# Interface edits to a minibinder against ribosome recycling factor

A tryptophan in a surface loop is the most distinctive residue of this site on ribosome recycling factor from Candidatus Wildermuthbacteria. A 64-residue minibinder is modeled against it and its neighbors. All structures and binding outcomes here are computed, and none has been checked by experiment.

Target: MYQEILNRIKPEMERVISFLDAELAKIRAGRVSIALIEDLLIDCYGAKNQLKQVASLSVSGPRTILIQPWDKTMLLNIEKSILSSGLGVNPIVEGDLVKLVFPAPTEDYRRNLAKVLSEKLEAAKVTVRRWREDGWRQIQDGFRQGKIREDDKFRAKDELQKLVDDYNKKIDEKGDRKNREIME

Starting binder: SEEEFRKLLEEYIEYFSERNKELAREQFESFIEEGSSDSEIRNFLFNLKKGGERYKAEAEAAAQ

Computed backbone of the complex, before any changes:
């Protein structure tokens, strides 16, 4: 019966999607978050303190973090500690807060990520195509053995193609979403 | 204890602006939710105390 063939193929298609999701998660454009700096050690009151212990932290823009010390007299200490941290950003003191502006990734780097994305999407589609071919071969074998009627062979082909189209659509949607993330 | 920490929190932020009080309370709850050690919470409270002493001194100077 051809339904058993489709039931064996569908989990393989889901594994393609799961593997693609894992590969796409590795593609990052370097977005900033508080996690980048919150555990940074700051020299305050003669001791090392984590930044989150001495200041309120927030994200102000796509690449900007604001640091507002609980004690404004620590602004200079925080600035100096950030400069010596090897983080690679120059803190800017504005009034009672320190602003960190992280440099954007280069255009060449974004282009490279887009190329990697395209390769991952194509690899996923190749794998889907191979499972389609395997499924069709099993349907044809079932027909030759008399286990699948001729009208069921045509139905199985149509159902297999619909399955393939659904998964190719999922791959395209994931690609479009990641591409927008890279270009942002 | 957590009850004692909350009492100290409110004492130390008394002279903070209302926005900064809110931010301090939010950070305190974050430490509690993460299961932070008593030592980490005491260190956070110590930093609040230092900030609060500055704001208190400023308020007293402005009152003259």
């Amino acid at each position: 019966m051809y339904q058993e063939i489709l039931n064996r193929i569908k989990p393989e298609m889901e594994r393609v999607i799961s593997f693609l999701d894992a590969e796409l998660a590795k593609i990052r454009a370097g977005r900033v978050s508080i996690a980048l700096i919150e555990d940074l050690l700051i020299d305050c009151y003669g001791a090392k303190n984590q930044l989150k212990q001495v200041a309120s932290l927030s994200v102000s823009g796509p690449r900007t973090i604001l640091i507002q010390p609980w004690d404004k007299t620590m602004l200079l200490n925080i600035e100096k500690s950030i400069l010596s941290s090897g983080l690679g950003v120059n803190p800017i003191v504005e009034g009672d807060l320190v602003k960190l502006v992280f440099p954007a990734p280069t255009e060449d780097y974004r282009r490279n990520l887009a190329k990697v994305l395209s390769e991952k999407l194509e690899a996923a589609k190749v794998t889907v195509r191979r499972w389609r071919e395997d499924g069709w071969r099993q349907i044809q074998d079932g027909f030759r053995q008399g286990k699948i009627r001729e009208d069921d062979k045509f139905r199985a082909k149509d159902e297999l193609q619909k399955l393939v189209d659904d998964y190719n659509k999922k791959i395209d949607e994931k690609g479009d979403r990641k591409n927008r993330e890279i270009m942002e | 204890s957590e009850e004692e920490f909350r009492k100290l929190l409110e004492e130390y932020i008394e002279y903070f602006s209302e926005r900064n009080k809110e931010l301090a309370r939010e950070q305190f709850e974050s430490f509690i939710e993460e299961g932070s050690s008593d030592s980490e919470i005491r260190n956070f409270l110590f930093n609040l105390k230092k900030g609060g002493e500055r704001y208190k001194a400023e308020a007293e100077a402005a009152a003259q």

The tryptophan is target Trp70, which the binder's second and third helices surround. Each step makes one edit to the template, the best design so far, and is compared with it.

## 1. Q27H

Binder Gln27, in helix 2, rests against target Trp70. With histidine there, predicted binding is reduced. The variant cannot be placed reliably, and a rigid ring may fit less readily than a flexible amide.

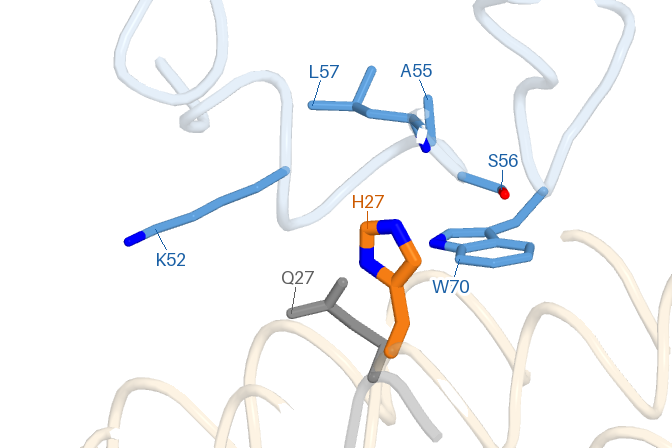
Q27H near target Lys52, Ser56 and Trp70, with the old side chain gray, the new one orange and target residues blue. Only one of the repeated predictions is pictured each time, with dashes for its possible hydrogen bonds; the discussion ignores those that don't recur across predictions.

## 2. N43D

Binder Asn43, in helix 3, hydrogen-bonds to target Asn49 and Gln53. Aspartate greatly reduces predicted binding. No dependable complex emerges, plausibly because a charged carboxylate cannot donate hydrogen bonds as the amide does.

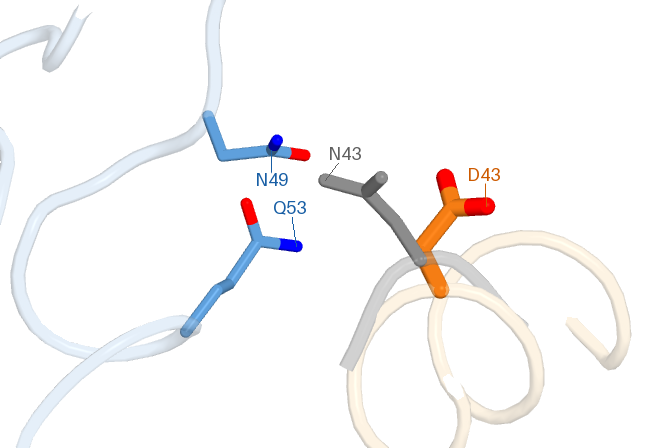
N43D with target Asn49 and Gln53.

## 3. Q27Y

Tyrosine replaces binder Gln27 beside target Trp70. Predicted binding is sharply reduced, and the binder's placement is uncertain. The larger ring fares worse than histidine, suggesting limited room.

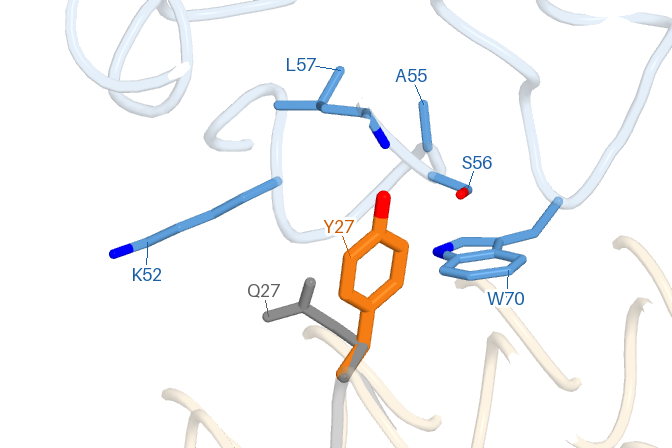
Q27Y overlaid on the template's pose, near target Lys52, Ser56 and Trp70.

## 4. A24T

Binder Ala24, in helix 2, touches target Trp70 with its methyl group. Threonine brings a large reduction in predicted binding. The model settles on no clear arrangement; branching may crowd the indole ring, and threonine also favors helices less.

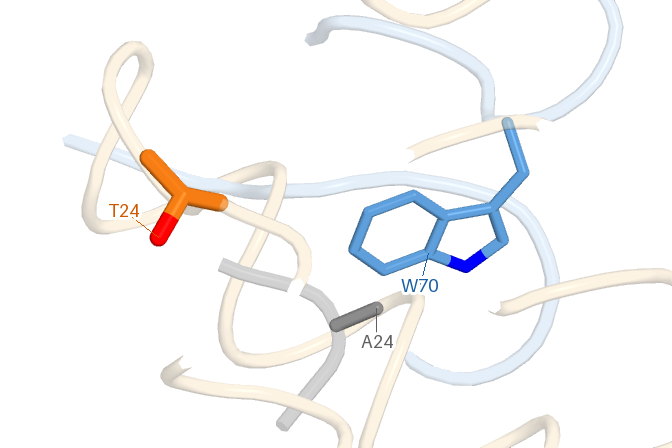
A24T overlaid on the template's pose, beside target Trp70.

## 5. F44K

Binder Phe44, in helix 3, lies against target Gln53 and Trp70. When it becomes lysine, predicted binding is greatly reduced. The complex is poorly defined, probably because a charged chain substitutes badly for a broad nonpolar face.

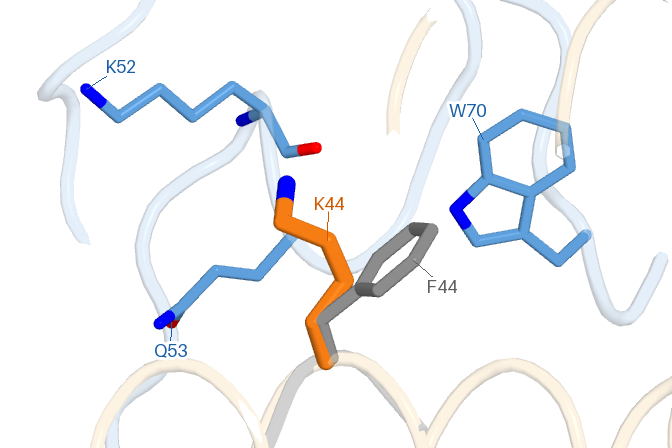
F44K overlaid on the template's pose, with target Lys52, Gln53 and Trp70.

## 6. A24Y

Tyrosine takes the place of binder Ala24, which contacts target Trp70. Predicted binding is much reduced, with no trustworthy placement. Together with threonine, this suggests that the position must stay small.

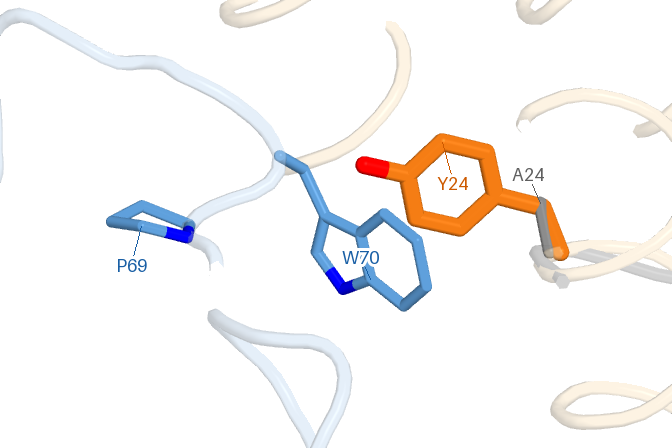
A24Y overlaid on the template's pose, with target Pro69 and Trp70.

## 7. D38E

Binder Asp38, in helix 3, has no persistent target contact. Glutamate leaves predicted binding essentially unchanged. It keeps the charge and likewise forms no lasting contact, so the starting design remains the template.

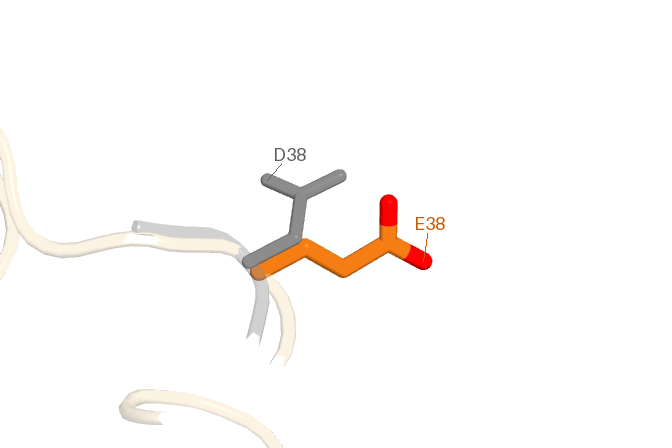
D38E, with no target residue near enough to draw.

## 8. F44A

Alanine removes the binder Phe44 ring that meets target Gln53 and Trp70. Predicted binding is reduced. The binding geometry becomes uncertain, presumably because a methyl group cannot fill the vacated space.

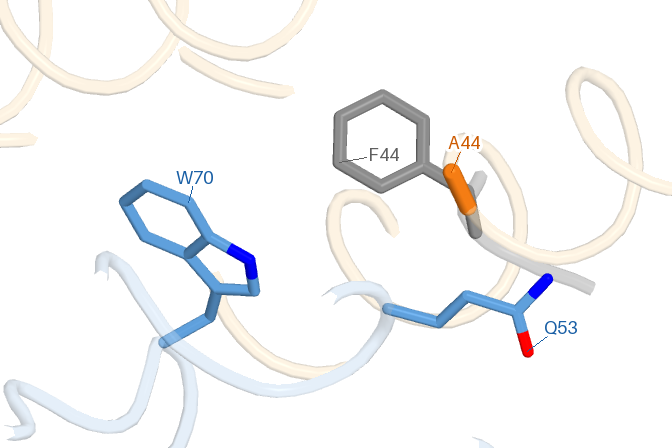
F44A with target Gln53 and Trp70.

## 9. L48W

Binder Leu48, in helix 3, also borders target Trp70. Tryptophan here strongly reduces predicted binding. No reliable complex is found, and the likely cause is too much bulk beside the target's own indole.

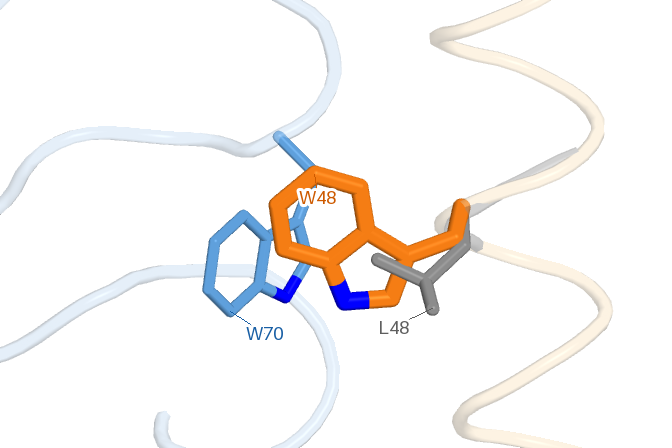
L48W overlaid on the template's pose, beside target Trp70.

## 10. L48A

Binder Leu48, in contact with target Trp70, is shortened to alanine. Predicted binding is about the same, and the edit is not kept. Ala48 still reaches Trp70, while binder Leu23 and Ala24 lose it. New hydrogen bonds, from binder Asn20 to target Ser56 and binder Gln27 to the target Lys52 backbone, may compensate.

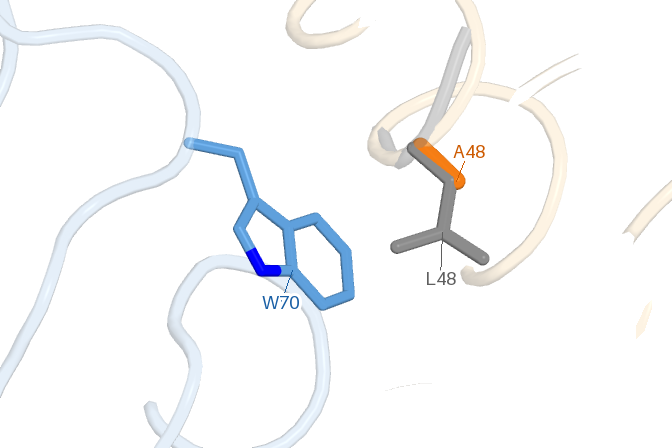
L48A beside target Trp70, with the earlier binder overlaid on the new pose.

## 11. K50L

Binder Lys50, in helix 3, leans on target Tyr45. Leucine reduces predicted binding and leaves the binder's position in doubt. The contacts offer no clear explanation, though the lost charge may matter with target Asp71 nearby.

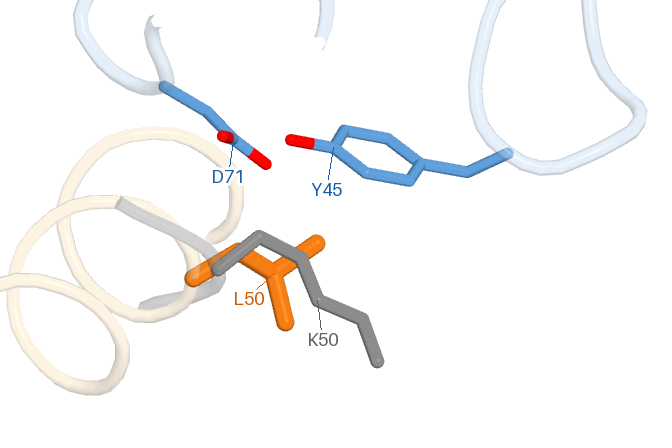
K50L with target Tyr45 and Asp71.

## 12. Y55R

Binder Tyr55, in helix 3, only grazes target Trp70. With arginine, predicted binding is improved, and Y55R enters the template. Arg55 hydrogen-bonds to the Trp70 backbone, while binder Lys50 and Arg54 gain contacts with target Asp71 and Lys72, respectively. A long hydrogen-bond donor appears to suit a loop whose backbone is accessible.

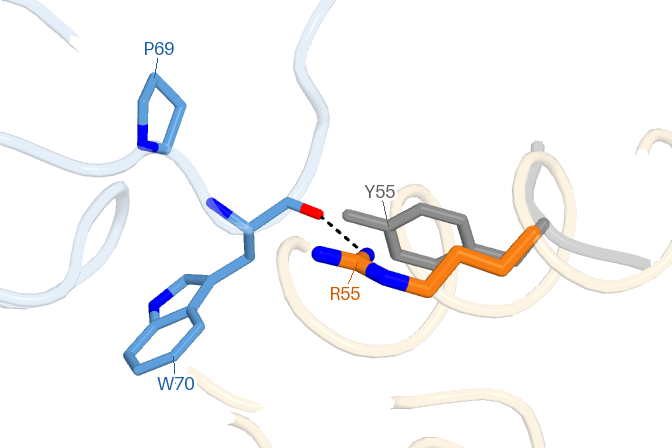
Y55R with target Pro69 and Trp70.

## 13. N47I

In the current template, binder Asn47 in helix 3 hydrogen-bonds to the target Gln53 backbone and touches Gln53 and Val54. Changing it to isoleucine reduces predicted binding. Ile47 reaches more widely, to target Tyr45, Asn49, Gln53, Val54 and Trp70, but its branched shape may fit too poorly to repay the lost hydrogen bond.

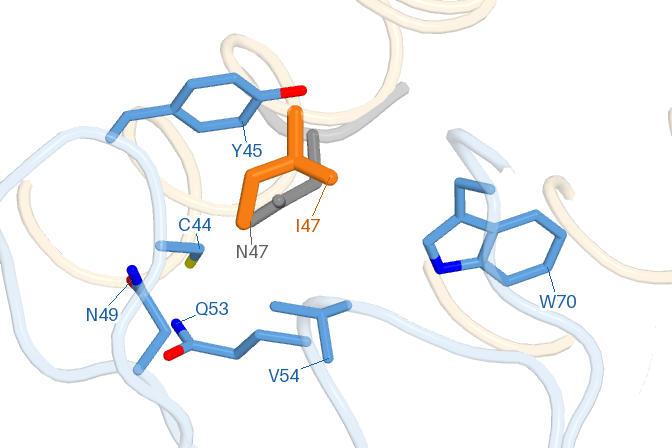
N47I among target Cys44, Tyr45, Asn49, Gln53, Val54 and Trp70.

## 14. F44N

Asparagine replaces binder Phe44 against target Gln53 and Trp70. Predicted binding is heavily reduced, and no well-defined complex results. Both polar replacements cost more than alanine did, suggesting that nonpolar character matters as well as size.

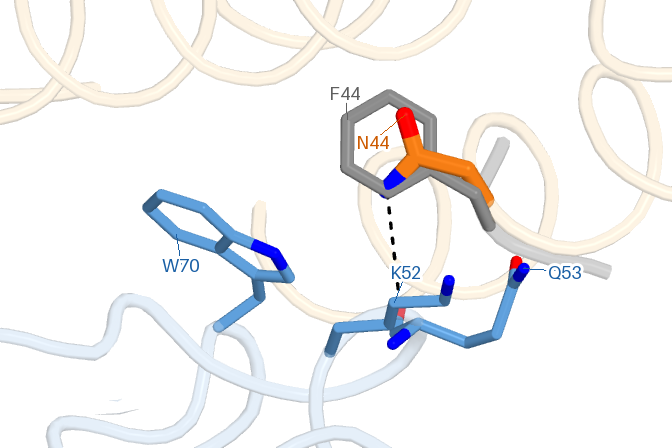
F44N with target Lys52, Gln53 and Trp70.

## 15. N47F

Binder Asn47, which contacts target Val54 and bonds to the Gln53 backbone, becomes phenylalanine. Predicted binding is improved, and N47F joins Y55R in the template. The ring meets target Cys44, Tyr45, Asn49, Val54, Trp70 and Met74, although binder Lys50 leaves Tyr45. Unlike isoleucine, it reaches Cys44 and Met74, and this fuller cover of a largely nonpolar patch probably outweighs the lost hydrogen bond.

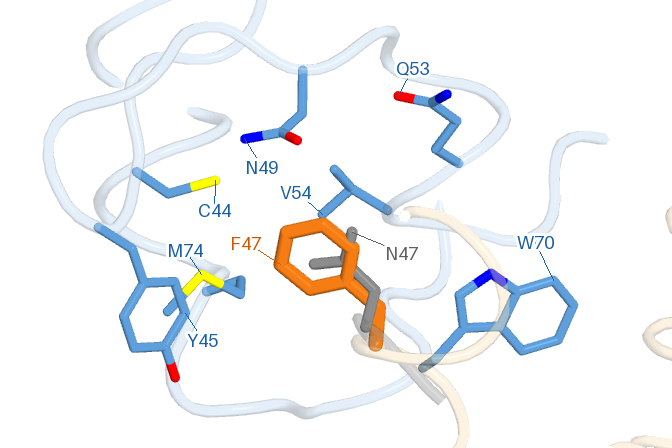
N47F among target Cys44, Tyr45, Asn49, Val54, Trp70 and Met74.

## 16. F47Y

Tyrosine adds a hydroxyl to binder Phe47, which covers the target patch around Cys44, Tyr45 and Val54. Predicted binding is reduced, so phenylalanine stays. Tyr47 hydrogen-bonds to target Asn49, but both it and binder Phe46 lose target Tyr45, and binder Phe16 loses target Trp70. Accommodating the hydroxyl may disturb more packing than the bond is worth.

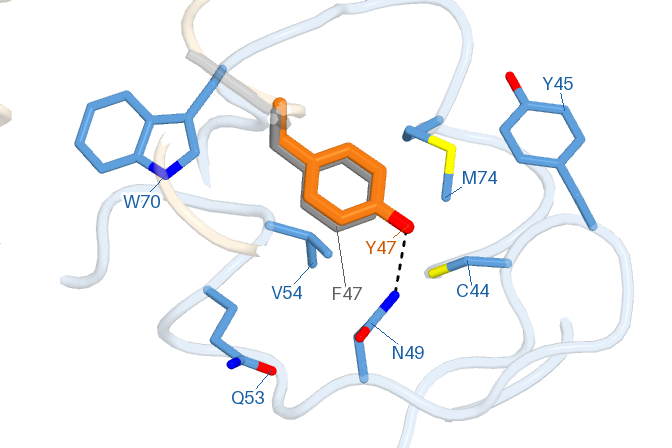
F47Y among target Cys44, Tyr45, Asn49, Val54, Trp70 and Met74.

## 17. N20M

Binder Asn20, in helix 2, has only marginal contact with target Gln68 and Trp70 in this template. Methionine improves predicted binding and is kept. Met20 lies against both residues, binder Gln27 regains Trp70, and binder Asn43 again hydrogen-bonds to target Gln53. The longer, flexible nonpolar chain likely fills space that asparagine left open.

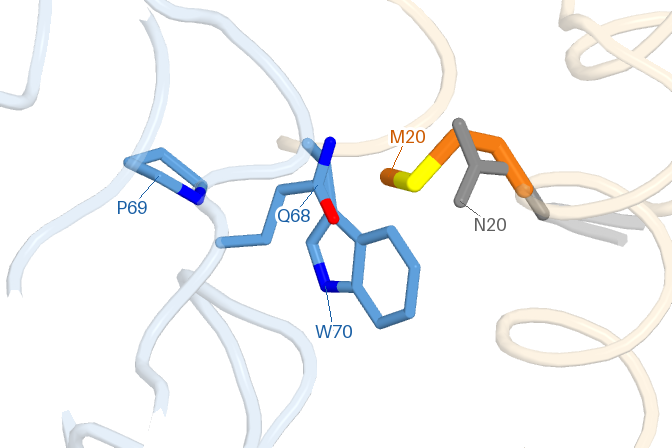
N20M with target Gln68, Pro69 and Trp70.

## What the predictions favor

The best design carries N20M+N47F+Y55R. Its predicted binding is greatly improved over the start, and its interface is modeled with confidence.

Final binder: SEEEFRKLLEEYIEYFSERMKELAREQFESFIEEGSSDSEIRNFLFFLKKGGERRKAEAEAAAQ

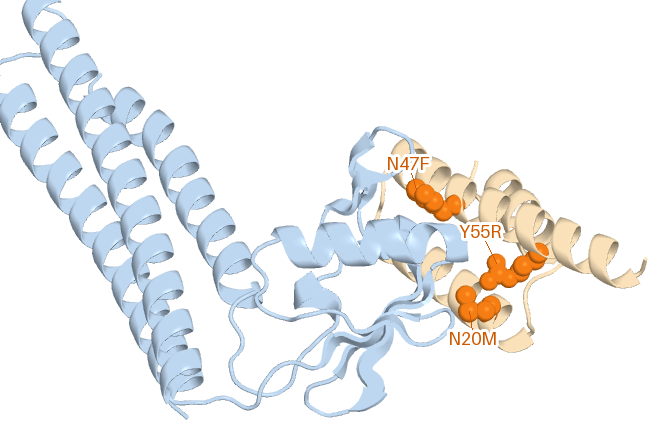
The final complex, with the target pale blue, the binder pale orange and the side chains at edited positions 20, 47 and 55 as orange spheres.

The predictions favor a close, mostly nonpolar enclosure of target Trp70 by binder Phe16, Met20, Leu23, Ala24, Gln27, Phe44 and Leu48. Position 44 does best with its aromatic ring, 20 with a long nonpolar chain, 24 with a small residue and 27 with flexible glutamine. Position 48 accepts leucine or alanine. Phenylalanine suits binder position 47, where it finally rests on target Cys44, Tyr45, Asn49 and Val54.

Around this core, the models favor a neutral amide at binder 43 for target Asn49 and Gln53, lysine at 50 beside target Asp71, and arginine at 55 for the target Trp70 backbone. Binder Glu34, Arg54 and Glu58 form salt bridges with target Lys52, Asp71 and Lys72, respectively, though these positions were not varied.

The changes to avoid, by these predictions, are added bulk at binder 24 or 48, rings at 27, acid at 43, small or polar residues at 44, isoleucine or tyrosine at 47, and leucine at 50.